Substitutions in a nanobody against a FeoA-like domain

The starting design is a nanobody lying across a largely hydrophobic helix and a neighbouring strand of its target, a ferrous iron transporter FeoA-like domain-containing protein from unclassified Gammaproteobacteria. The structures and binding effects described here, however plausible, are only predictions.

Target: MTLAELKKDQKARIKKINLENPNMIRLMILGLVEDAEIGFISASLGGDPIEFDLYGSAISLRKSEAQEFQVEII

Starting nanobody: EVQLVESGGGLVQAGGFLRLSCELRGSIFSAYGYAWFRQAPGKEREFVAGMTRFGYSFEFVKGRFTISRDNAKSTVYLQMSSLKPEDTAIYFCARIGWRGGDGLSEIDEYWGRGTQVTVSS

Modelled complex:
């Protein structure tokens, strides 16, 4: 499943990142790396952007960005 | 006046090694992610290695280049080994962080001027 499919009360672990998109490198440097733990906070009306918890910090990703991360529920 | 100052580049024989340094001035060092990129003549700038603000490192030139840091010196390093002529490029250091506002974050990037690495056969 992708990070874009994460729902209320769920946490996930990042397993794979689409590196064919060079913008993903910048998101990785900010902390969105393999085995990072990330939680759902909220989604805007229309489901975009989506707000996540990354180790106590809130981050917002567009749905298209979140789709580039494969995750496993934990 | 955030500044990134690269050093350690130069001319080296194939099979050799170099350590590049990138000193951050005018900002808190530990709050950000850092990366090395390189650009060879006629090519696009490409990612080499990065380190998250949480201390997790990753390198795309696996087995040959290693990123590290020294928080006391506000400095990021790129240890380069087994150098090849195709590693010839200008190497750039970047500081990457959130350009934050309430509820939404945007990426904020600062770049150094680069240091030339030339690997001769």
């Amino acid at each position: 499943m992708t990070l874009a499919e994460l729902k209320k009360d769920q946490k996930a672990r990042i397993k794979k990142i689409n590196l064919e998109n060079p913008n993903m490198i910048r998101l990785m440097i900010l902390g969105l790396v393999e085995d990072a733990e990330i939680g759902f906070i909220s989604a805007s009306l229309g489901g975009d952007p989506i707000e996540f918890d990354l180790y106590g910090s809130a981050i917002s990703l567009r749905k298209s960005e979140a789709q580039e991360f494969q995750v496993e529920i934990i | 006046e955030v500044q990134l100052v690269e050093s350690g580049g130069g001319l080296v024989q194939a099979g050799g090694f170099l350590r590049l340094s990138c000193e951050l001035r005018g900002s808190i060092f530990s709050a950000y992610g850092y990366a090395w990129f390189r650009q060879a003549p006629g090519k696009e700038r490409e990612f080499v290695a990065g380190m998250t603000r949480f201390g997790y490192s990753f390198e795309f030139v696996k087995g040959r280049f290693t990123i590290s840091r020294d928080n006391a010196k506000s400095t990021v390093y790129l240890q380069m080994s087994s150098l090849k002529p195709e590693d010839t490029a200008i190497y750039f250091c970047a500081r990457i962080g959130w350009r934050g506002g309430d509820g939404l974050s945007e990426i904020d990037e600062y770049w150094g001027r680069g240091t030339q690495v030339t690997v001769s056969s």

Numbering runs sequentially along each chain, not by an antibody scheme. The binder's Ala35, Thr52, Phe58 and Ile96 gather around the target's helical Ile29, while framework residues Phe47 and Phe60 cover the target's Ile25. CDR2 also reaches the target's Leu54, Tyr55 and Ser57. CDR3 touches the target's Leu30, Ile59 and Ser60, and its Glu109 forms a salt bridge with the target's Arg26. Each step substitutes binder residues in the reference, meaning the best design so far.

Step 1. Glutamate in place of Phe58 is likely to be detrimental to binding relative to the reference. The CDR2 phenylalanine lies against the target's Met28, Ile29 and Val33, whereas glutamate keeps only Met28, and the binder's Ala35 also loses the target's Ile29. A carboxylate is probably a poor cover for so nonpolar a patch.

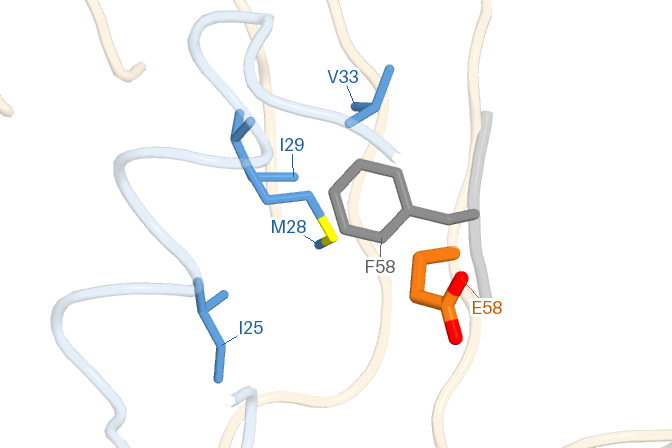
Glutamate (orange) in place of Phe58 (gray), with the target's Ile25, Met28, Ile29 and Val33 in blue. Here and below, any dashes link polar atoms that lie close in one sampled model; only those that persist from model to model count as bonds in the text.

Step 2. Aspartate in place of Thr52 and methionine in place of Arg53 are evaluated together, and the result is a looser predicted binder. Aspartate keeps threonine's contacts with the target's Ile29 and Gly31. Methionine gives up a hydrogen bond to the target's Ser57, but meets Leu30 and bonds backbone to backbone with Ile29. Burying an acid or removing the arginine could each be costly.

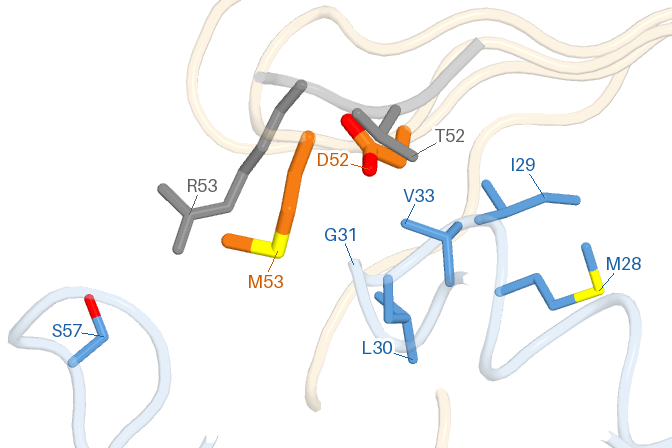
Aspartate in place of Thr52 and methionine in place of Arg53, near the target's Ile29, Leu30, Gly31 and Ser57.

Step 3. Given leucine in place of Thr52, the variant is expected to fall far short of the reference. Threonine fits against the target's Ile29 and Gly31, but with leucine no reliable complex emerges. There may simply be no room for the larger side chain.

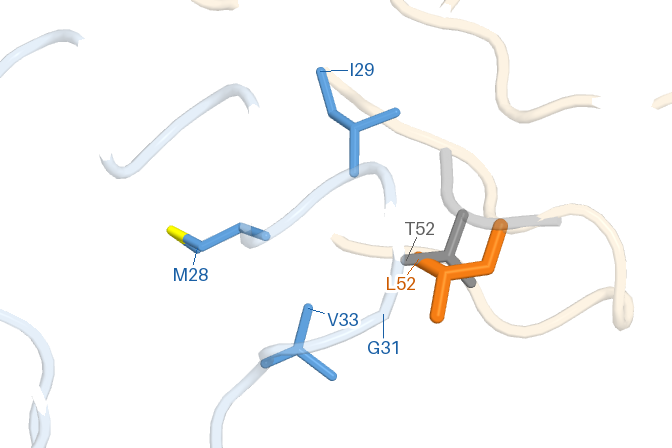
Leucine in place of Thr52, beside the target's Met28, Ile29, Gly31 and Val33.

Step 4. In this model, arginine in place of Gly33 and leucine in place of Ser105 appear to leave the binder much worse at binding. The original residues only graze the target, at Ile29 and Ser60 respectively, and the variant finds no convincing placement. Crowding is plausible, though I cannot assign it to either substitution.

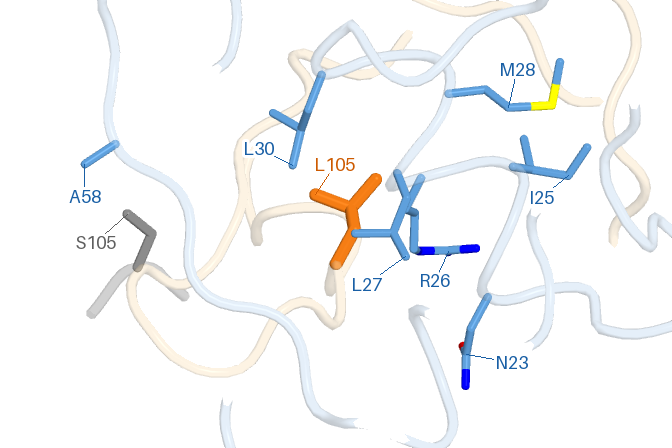
Leucine in place of Ser105, overlaid on the earlier design's pose near the target's Asn23, Arg26, Leu27 and Leu30.

Step 5. Next is glutamate in place of Phe54, probably indistinguishable from the reference in predicted binding. The ring's packing on the target's Gly31, Leu54 and Tyr55 disappears, as does the bond from the binder's Arg53 to the target's Ser57. The contacts do not explain why this costs so little. We keep the phenylalanine.

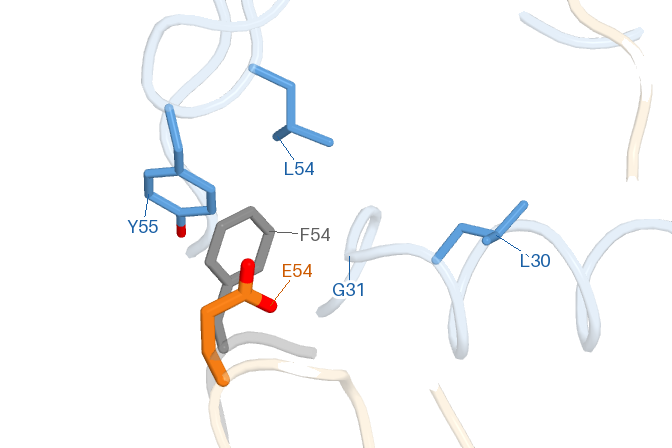
Glutamate in place of Phe54, near the target's Gly31, Leu54 and Tyr55.

Step 6. Isoleucine in place of Phe58, with tyrosine in place of Trp98, is likely to benefit binding, and this variant becomes the reference. Isoleucine still covers the target's Met28 and Val33, though not Ile29. In CDR3, tyrosine retains tryptophan's packing on the target's Leu30 and Ile59 and adds a hydrogen bond to the Ser60 backbone. The binder's Arg53 shifts from the target's Ser57 to Ile29 and Leu30. Tyrosine's new bond is an attractive explanation, but neither substitution is tested alone.

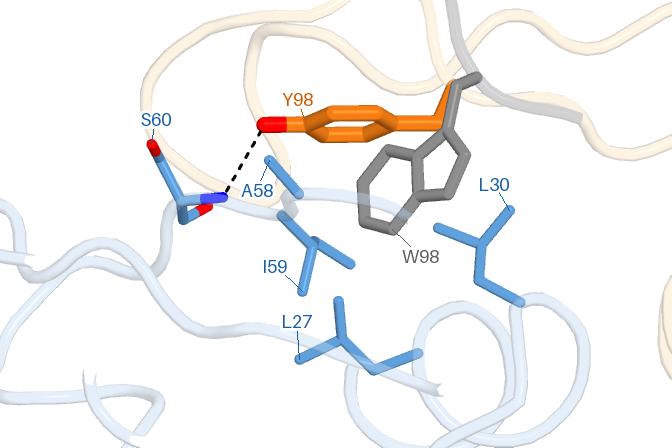
Tyrosine in place of Trp98, with the target's Leu30, Ile59 and Ser60.

Step 7. Arginine in place of Gly103 is evaluated, and the resulting binder is predicted to be looser than the reference. Glycine makes a main-chain hydrogen bond with Ser60 on the target's strand. Arginine loses it and merely brushes the target's Glu51, forming no salt bridge. The close backbone approach may depend on having no side chain here.

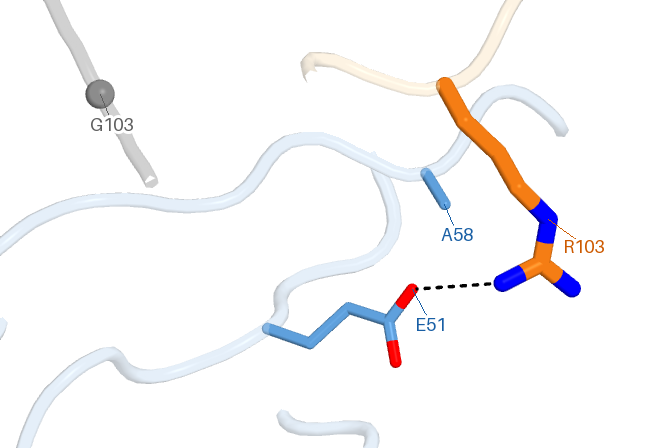
Arginine in place of Gly103, near the target's Glu51 and Ala58, with the old binder overlaid on the new pose.

Step 8. Given methionine in place of Thr52, binding is expected to fall well below that of the reference. As with leucine, no dependable pose is found. Even a flexible side chain seems too long for the space threonine occupies against the target's Ile29 and Gly31.

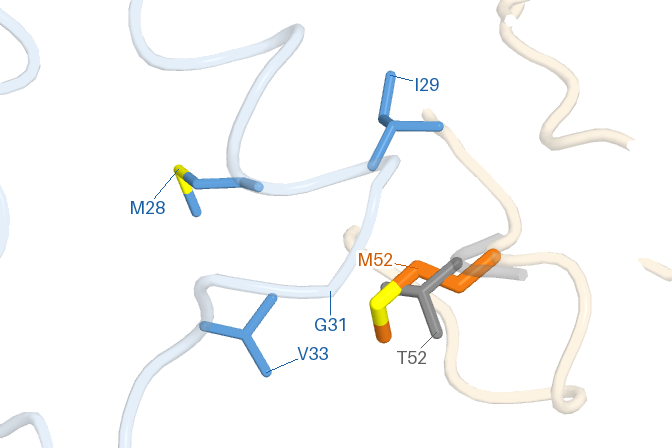
Methionine in place of Thr52, beside the target's Met28, Ile29, Gly31 and Val33.

Step 9. In this model, serine in place of Gly33 appears to leave the binder better at binding, and we carry it forward. Where glycine hardly reaches the target's Ile29, this CDR1 serine packs against it and hydrogen-bonds to its backbone, while the binder's Arg53 loses its own bond there. In the framework, Phe37 gains the target's Ile25 and Ile29, and Phe47 gains Met28. A small hydroxyl side chain seems to fill a gap and seat the helix more snugly.

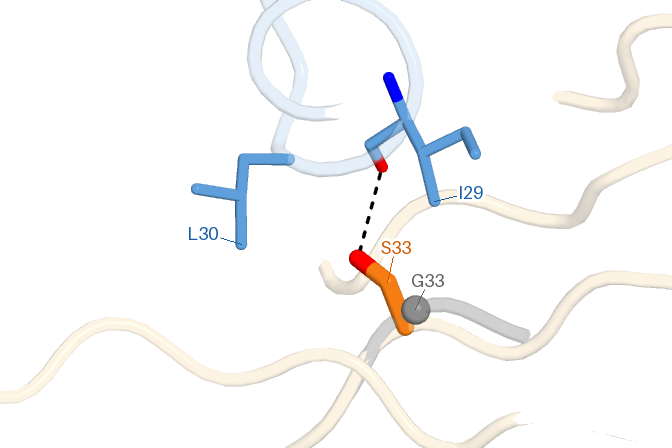
Serine in place of Gly33, with the target's Ile29 and Leu30.

Step 10. Now come lysine in place of Gly97 and isoleucine in place of Leu104, probably looser than the reference by prediction. Lysine, like glycine, only skims the target's Leu30. Leucine nestles against the target's Asn23, Leu27 and Glu65, with a backbone hydrogen bond to Glu65, whereas isoleucine touches only Arg62. That loss is the more obvious suspect, perhaps because branching nearer the backbone spoils the fit.

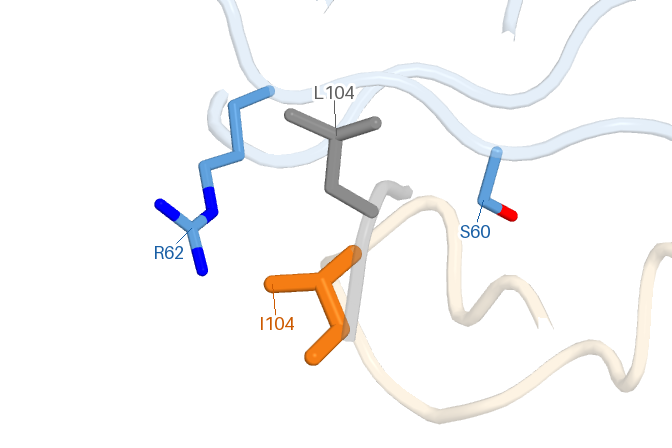
Isoleucine in place of Leu104, near the target's Ser60 and Arg62, with the old binder overlaid on the new pose.

Step 11. Tryptophan in place of Thr52 is likely to be severely detrimental to binding. The binder cannot be placed with any certainty. Together with leucine and methionine, this suggests a strict size limit opposite the target's Ile29 and Gly31.

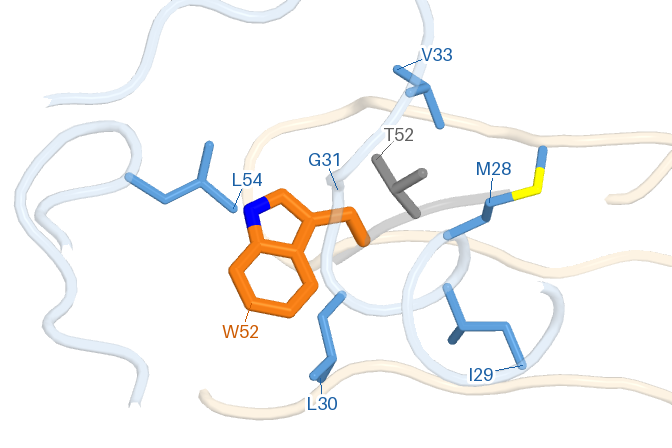
Tryptophan in place of Thr52, among the target's Met28, Ile29, Leu30, Gly31 and Val33.

Step 12. Phenylalanine in place of Tyr98 and serine in place of Gly103 are evaluated together, giving a looser predicted binder than the reference. Phenylalanine still packs on the target's Leu30 and Ile59, but has no hydroxyl to offer the Ser60 backbone. Serine forfeits glycine's main-chain bond to that same residue, and the binder's Asp102 loses its salt bridge to the target's Arg62. CDR3 seems to loosen from the strand, and either substitution could contribute.

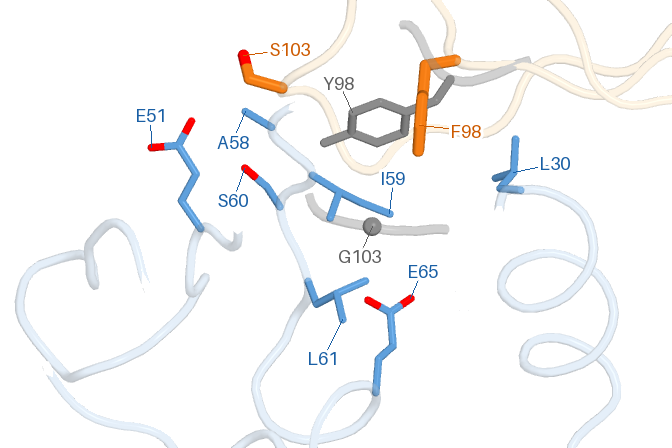
Phenylalanine in place of Tyr98 and serine in place of Gly103, near the target's Leu30, Ala58, Ile59 and Ser60.

Step 13. Given valine in place of Phe54 and leucine in place of Asp102, the variant is expected to trail the reference by a wide margin. Of the ring's target partners, valine keeps only Tyr55. Leucine still lies against the target's Pro49 and Arg62 but cannot form aspartate's salt bridge. Since glutamate was tolerated at position 54, I suspect the lost charge pair, although the effects are not separated.

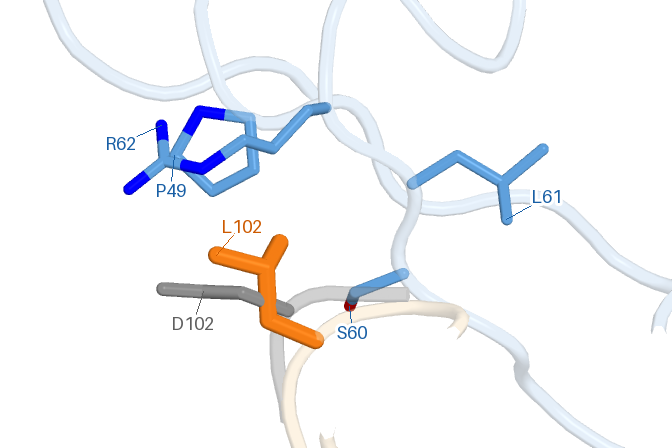
Leucine in place of Asp102, with the target's Pro49, Ser60 and Arg62.

Step 14. In this model, phenylalanine in place of Tyr56 appears to leave binding no better or worse. The tyrosine has no persistent target contact in the current reference, while phenylalanine touches the target's Tyr55. This peripheral contact seems to add little, and the reference stands.

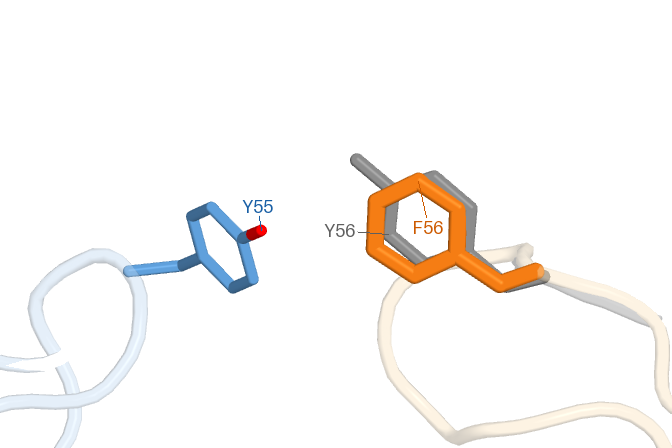
Phenylalanine in place of Tyr56, beside the target's Tyr55.

Step 15. Here we have leucine in place of Ser33, probably much looser than the reference in predicted binding. Leucine packs on the target's Ile29 but cannot make serine's hydrogen bond. Although some contacts appear elsewhere, the binder's Ala35 and Phe37 both lose that isoleucine, and Phe37 also loses the target's Ile25. The extra bulk may prop the helix away from the framework.

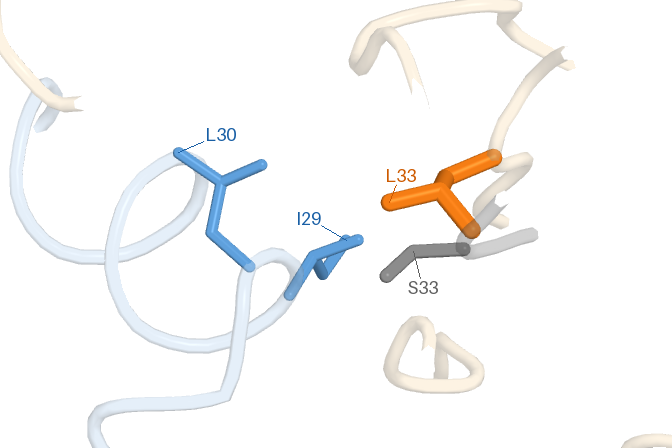
Leucine in place of Ser33, with the target's Ile29 and Leu30.

Step 16. Tyrosine in place of Arg53, with threonine in place of Gly101, is likely to harm binding greatly. In this reference, arginine hydrogen-bonds to the backbone of the target's Leu30; tyrosine bonds to that of Leu54 instead. Threonine, like glycine, scarcely meets the target's Ser60. The binder's Phe37, Phe47 and Thr52 each shed a helix contact, suggesting a shift that either substitution might cause.

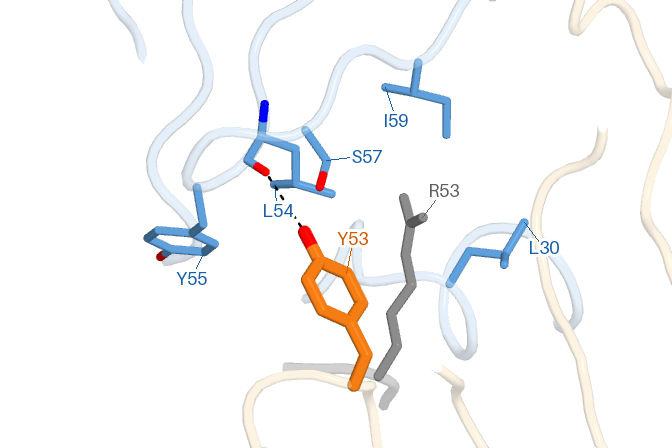
Tyrosine in place of Arg53, near the target's Leu30, Leu54, Tyr55 and Ser57.

Step 17. Glutamate in place of Arg53 is evaluated alone, and the binder is predicted to be far looser than the reference. The bond to the target's Leu30 backbone vanishes with no lasting contact to replace it, and framework packing on the helix thins. Arginine can donate a hydrogen bond to a carbonyl at the helix end, where a negative charge would probably be unwelcome.

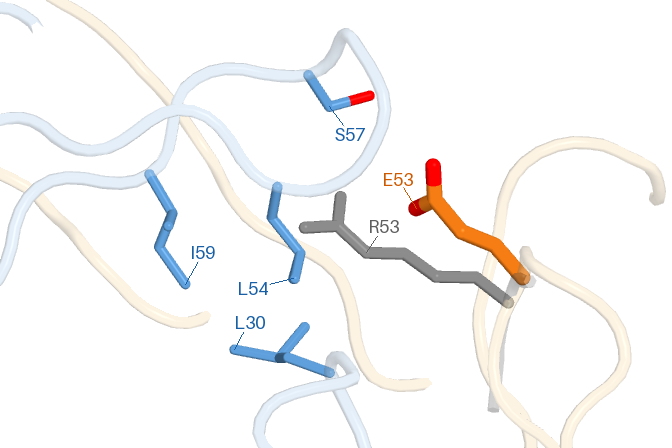
Glutamate in place of Arg53, near the target's Leu30, Leu54, Ser57 and Ile59.

Step 18. Given aspartate in place of Ser30 and asparagine in place of Phe54, the variant is expected to fall far short of the reference. Neither serine nor aspartate engages the target steadily. Asparagine trades the ring's broad packing for a glancing touch on the target's Tyr55, and the binder's Arg53 moves from the target's Leu30 backbone to Ser57. Because removing the ring was tolerated in step 5, lost packing alone is an uncertain explanation.

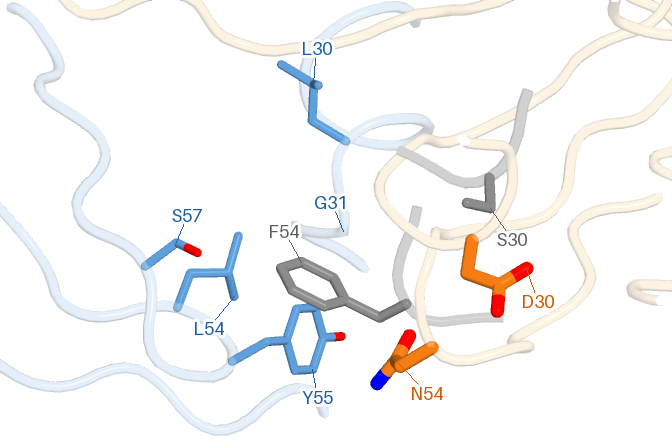
Aspartate in place of Ser30 and asparagine in place of Phe54, with the target's Gly31, Leu54, Tyr55 and Ser57.

Step 19. In this model, asparagine in place of Gly97 appears to leave binding about the same, so glycine stays. Both residues sit just at the edge of contact with the target's Leu30. Tolerance of a side chain here fits the suspicion that position 104 mattered in step 10, though lysine may behave differently.

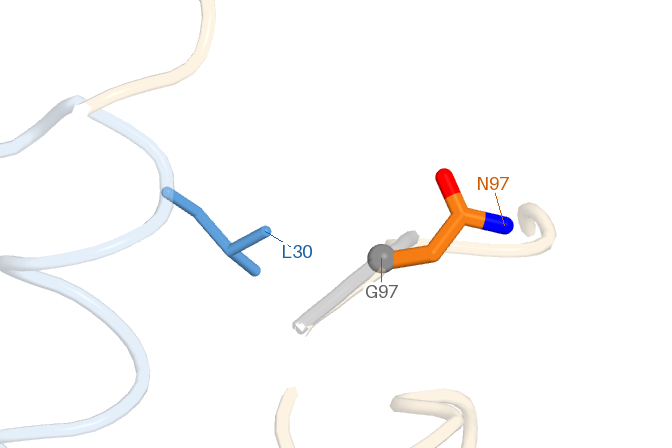
Asparagine in place of Gly97, near the target's Leu30.

The best design is the one from step 9, carrying serine in place of Gly33, isoleucine in place of Phe58 and tyrosine in place of Trp98. Its interface is modelled with confidence, and it is predicted to bind far better than the starting nanobody.

Final nanobody: EVQLVESGGGLVQAGGFLRLSCELRGSIFSAYSYAWFRQAPGKEREFVAGMTRFGYSIEFVKGRFTISRDNAKSTVYLQMSSLKPEDTAIYFCARIGYRGGDGLSEIDEYWGRGTQVTVSS

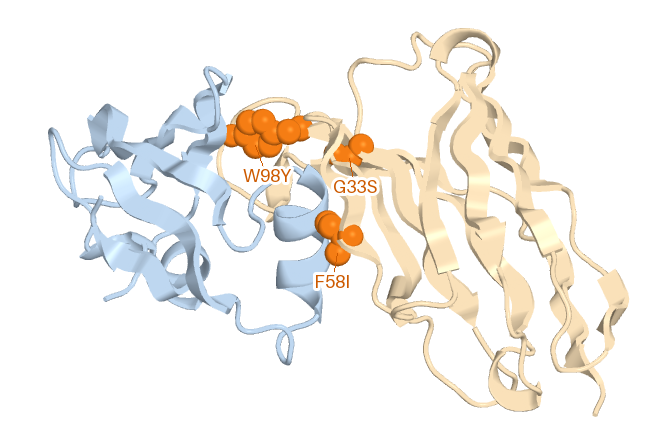
The final complex, with the target pale blue, the binder pale orange and the side chains that differ from the start as orange spheres.

Against this target, the predictions favor a close, nonpolar cradle for the helix bearing Ile25, Met28, Ile29 and Leu30, supplied by the binder's Ala35, Phe37, Phe47, Ile58, Phe60, Ile96 and Ile107. At the helix end they favor small hydroxyl side chains, Ser33 and Thr52, beside Arg53 as a donor to the target's backbone.

In CDR3, the favored arrangement has Tyr98 and Gly103 bonding to the backbone of the target's Ser60, Leu104 tucked against the target's Leu27 and Glu65, and Asp102 and Glu109 paired with the target's Arg62 and Arg26 respectively. Of these, only Gly103 is probed on its own. Binder positions 54, 56 and 97 each tolerate a substitution without a predicted gain. The things to avoid are bulk at binder positions 33 and 52, an acid at 53 or 58, and changes that pull the backbone at 103 away from the target's strand.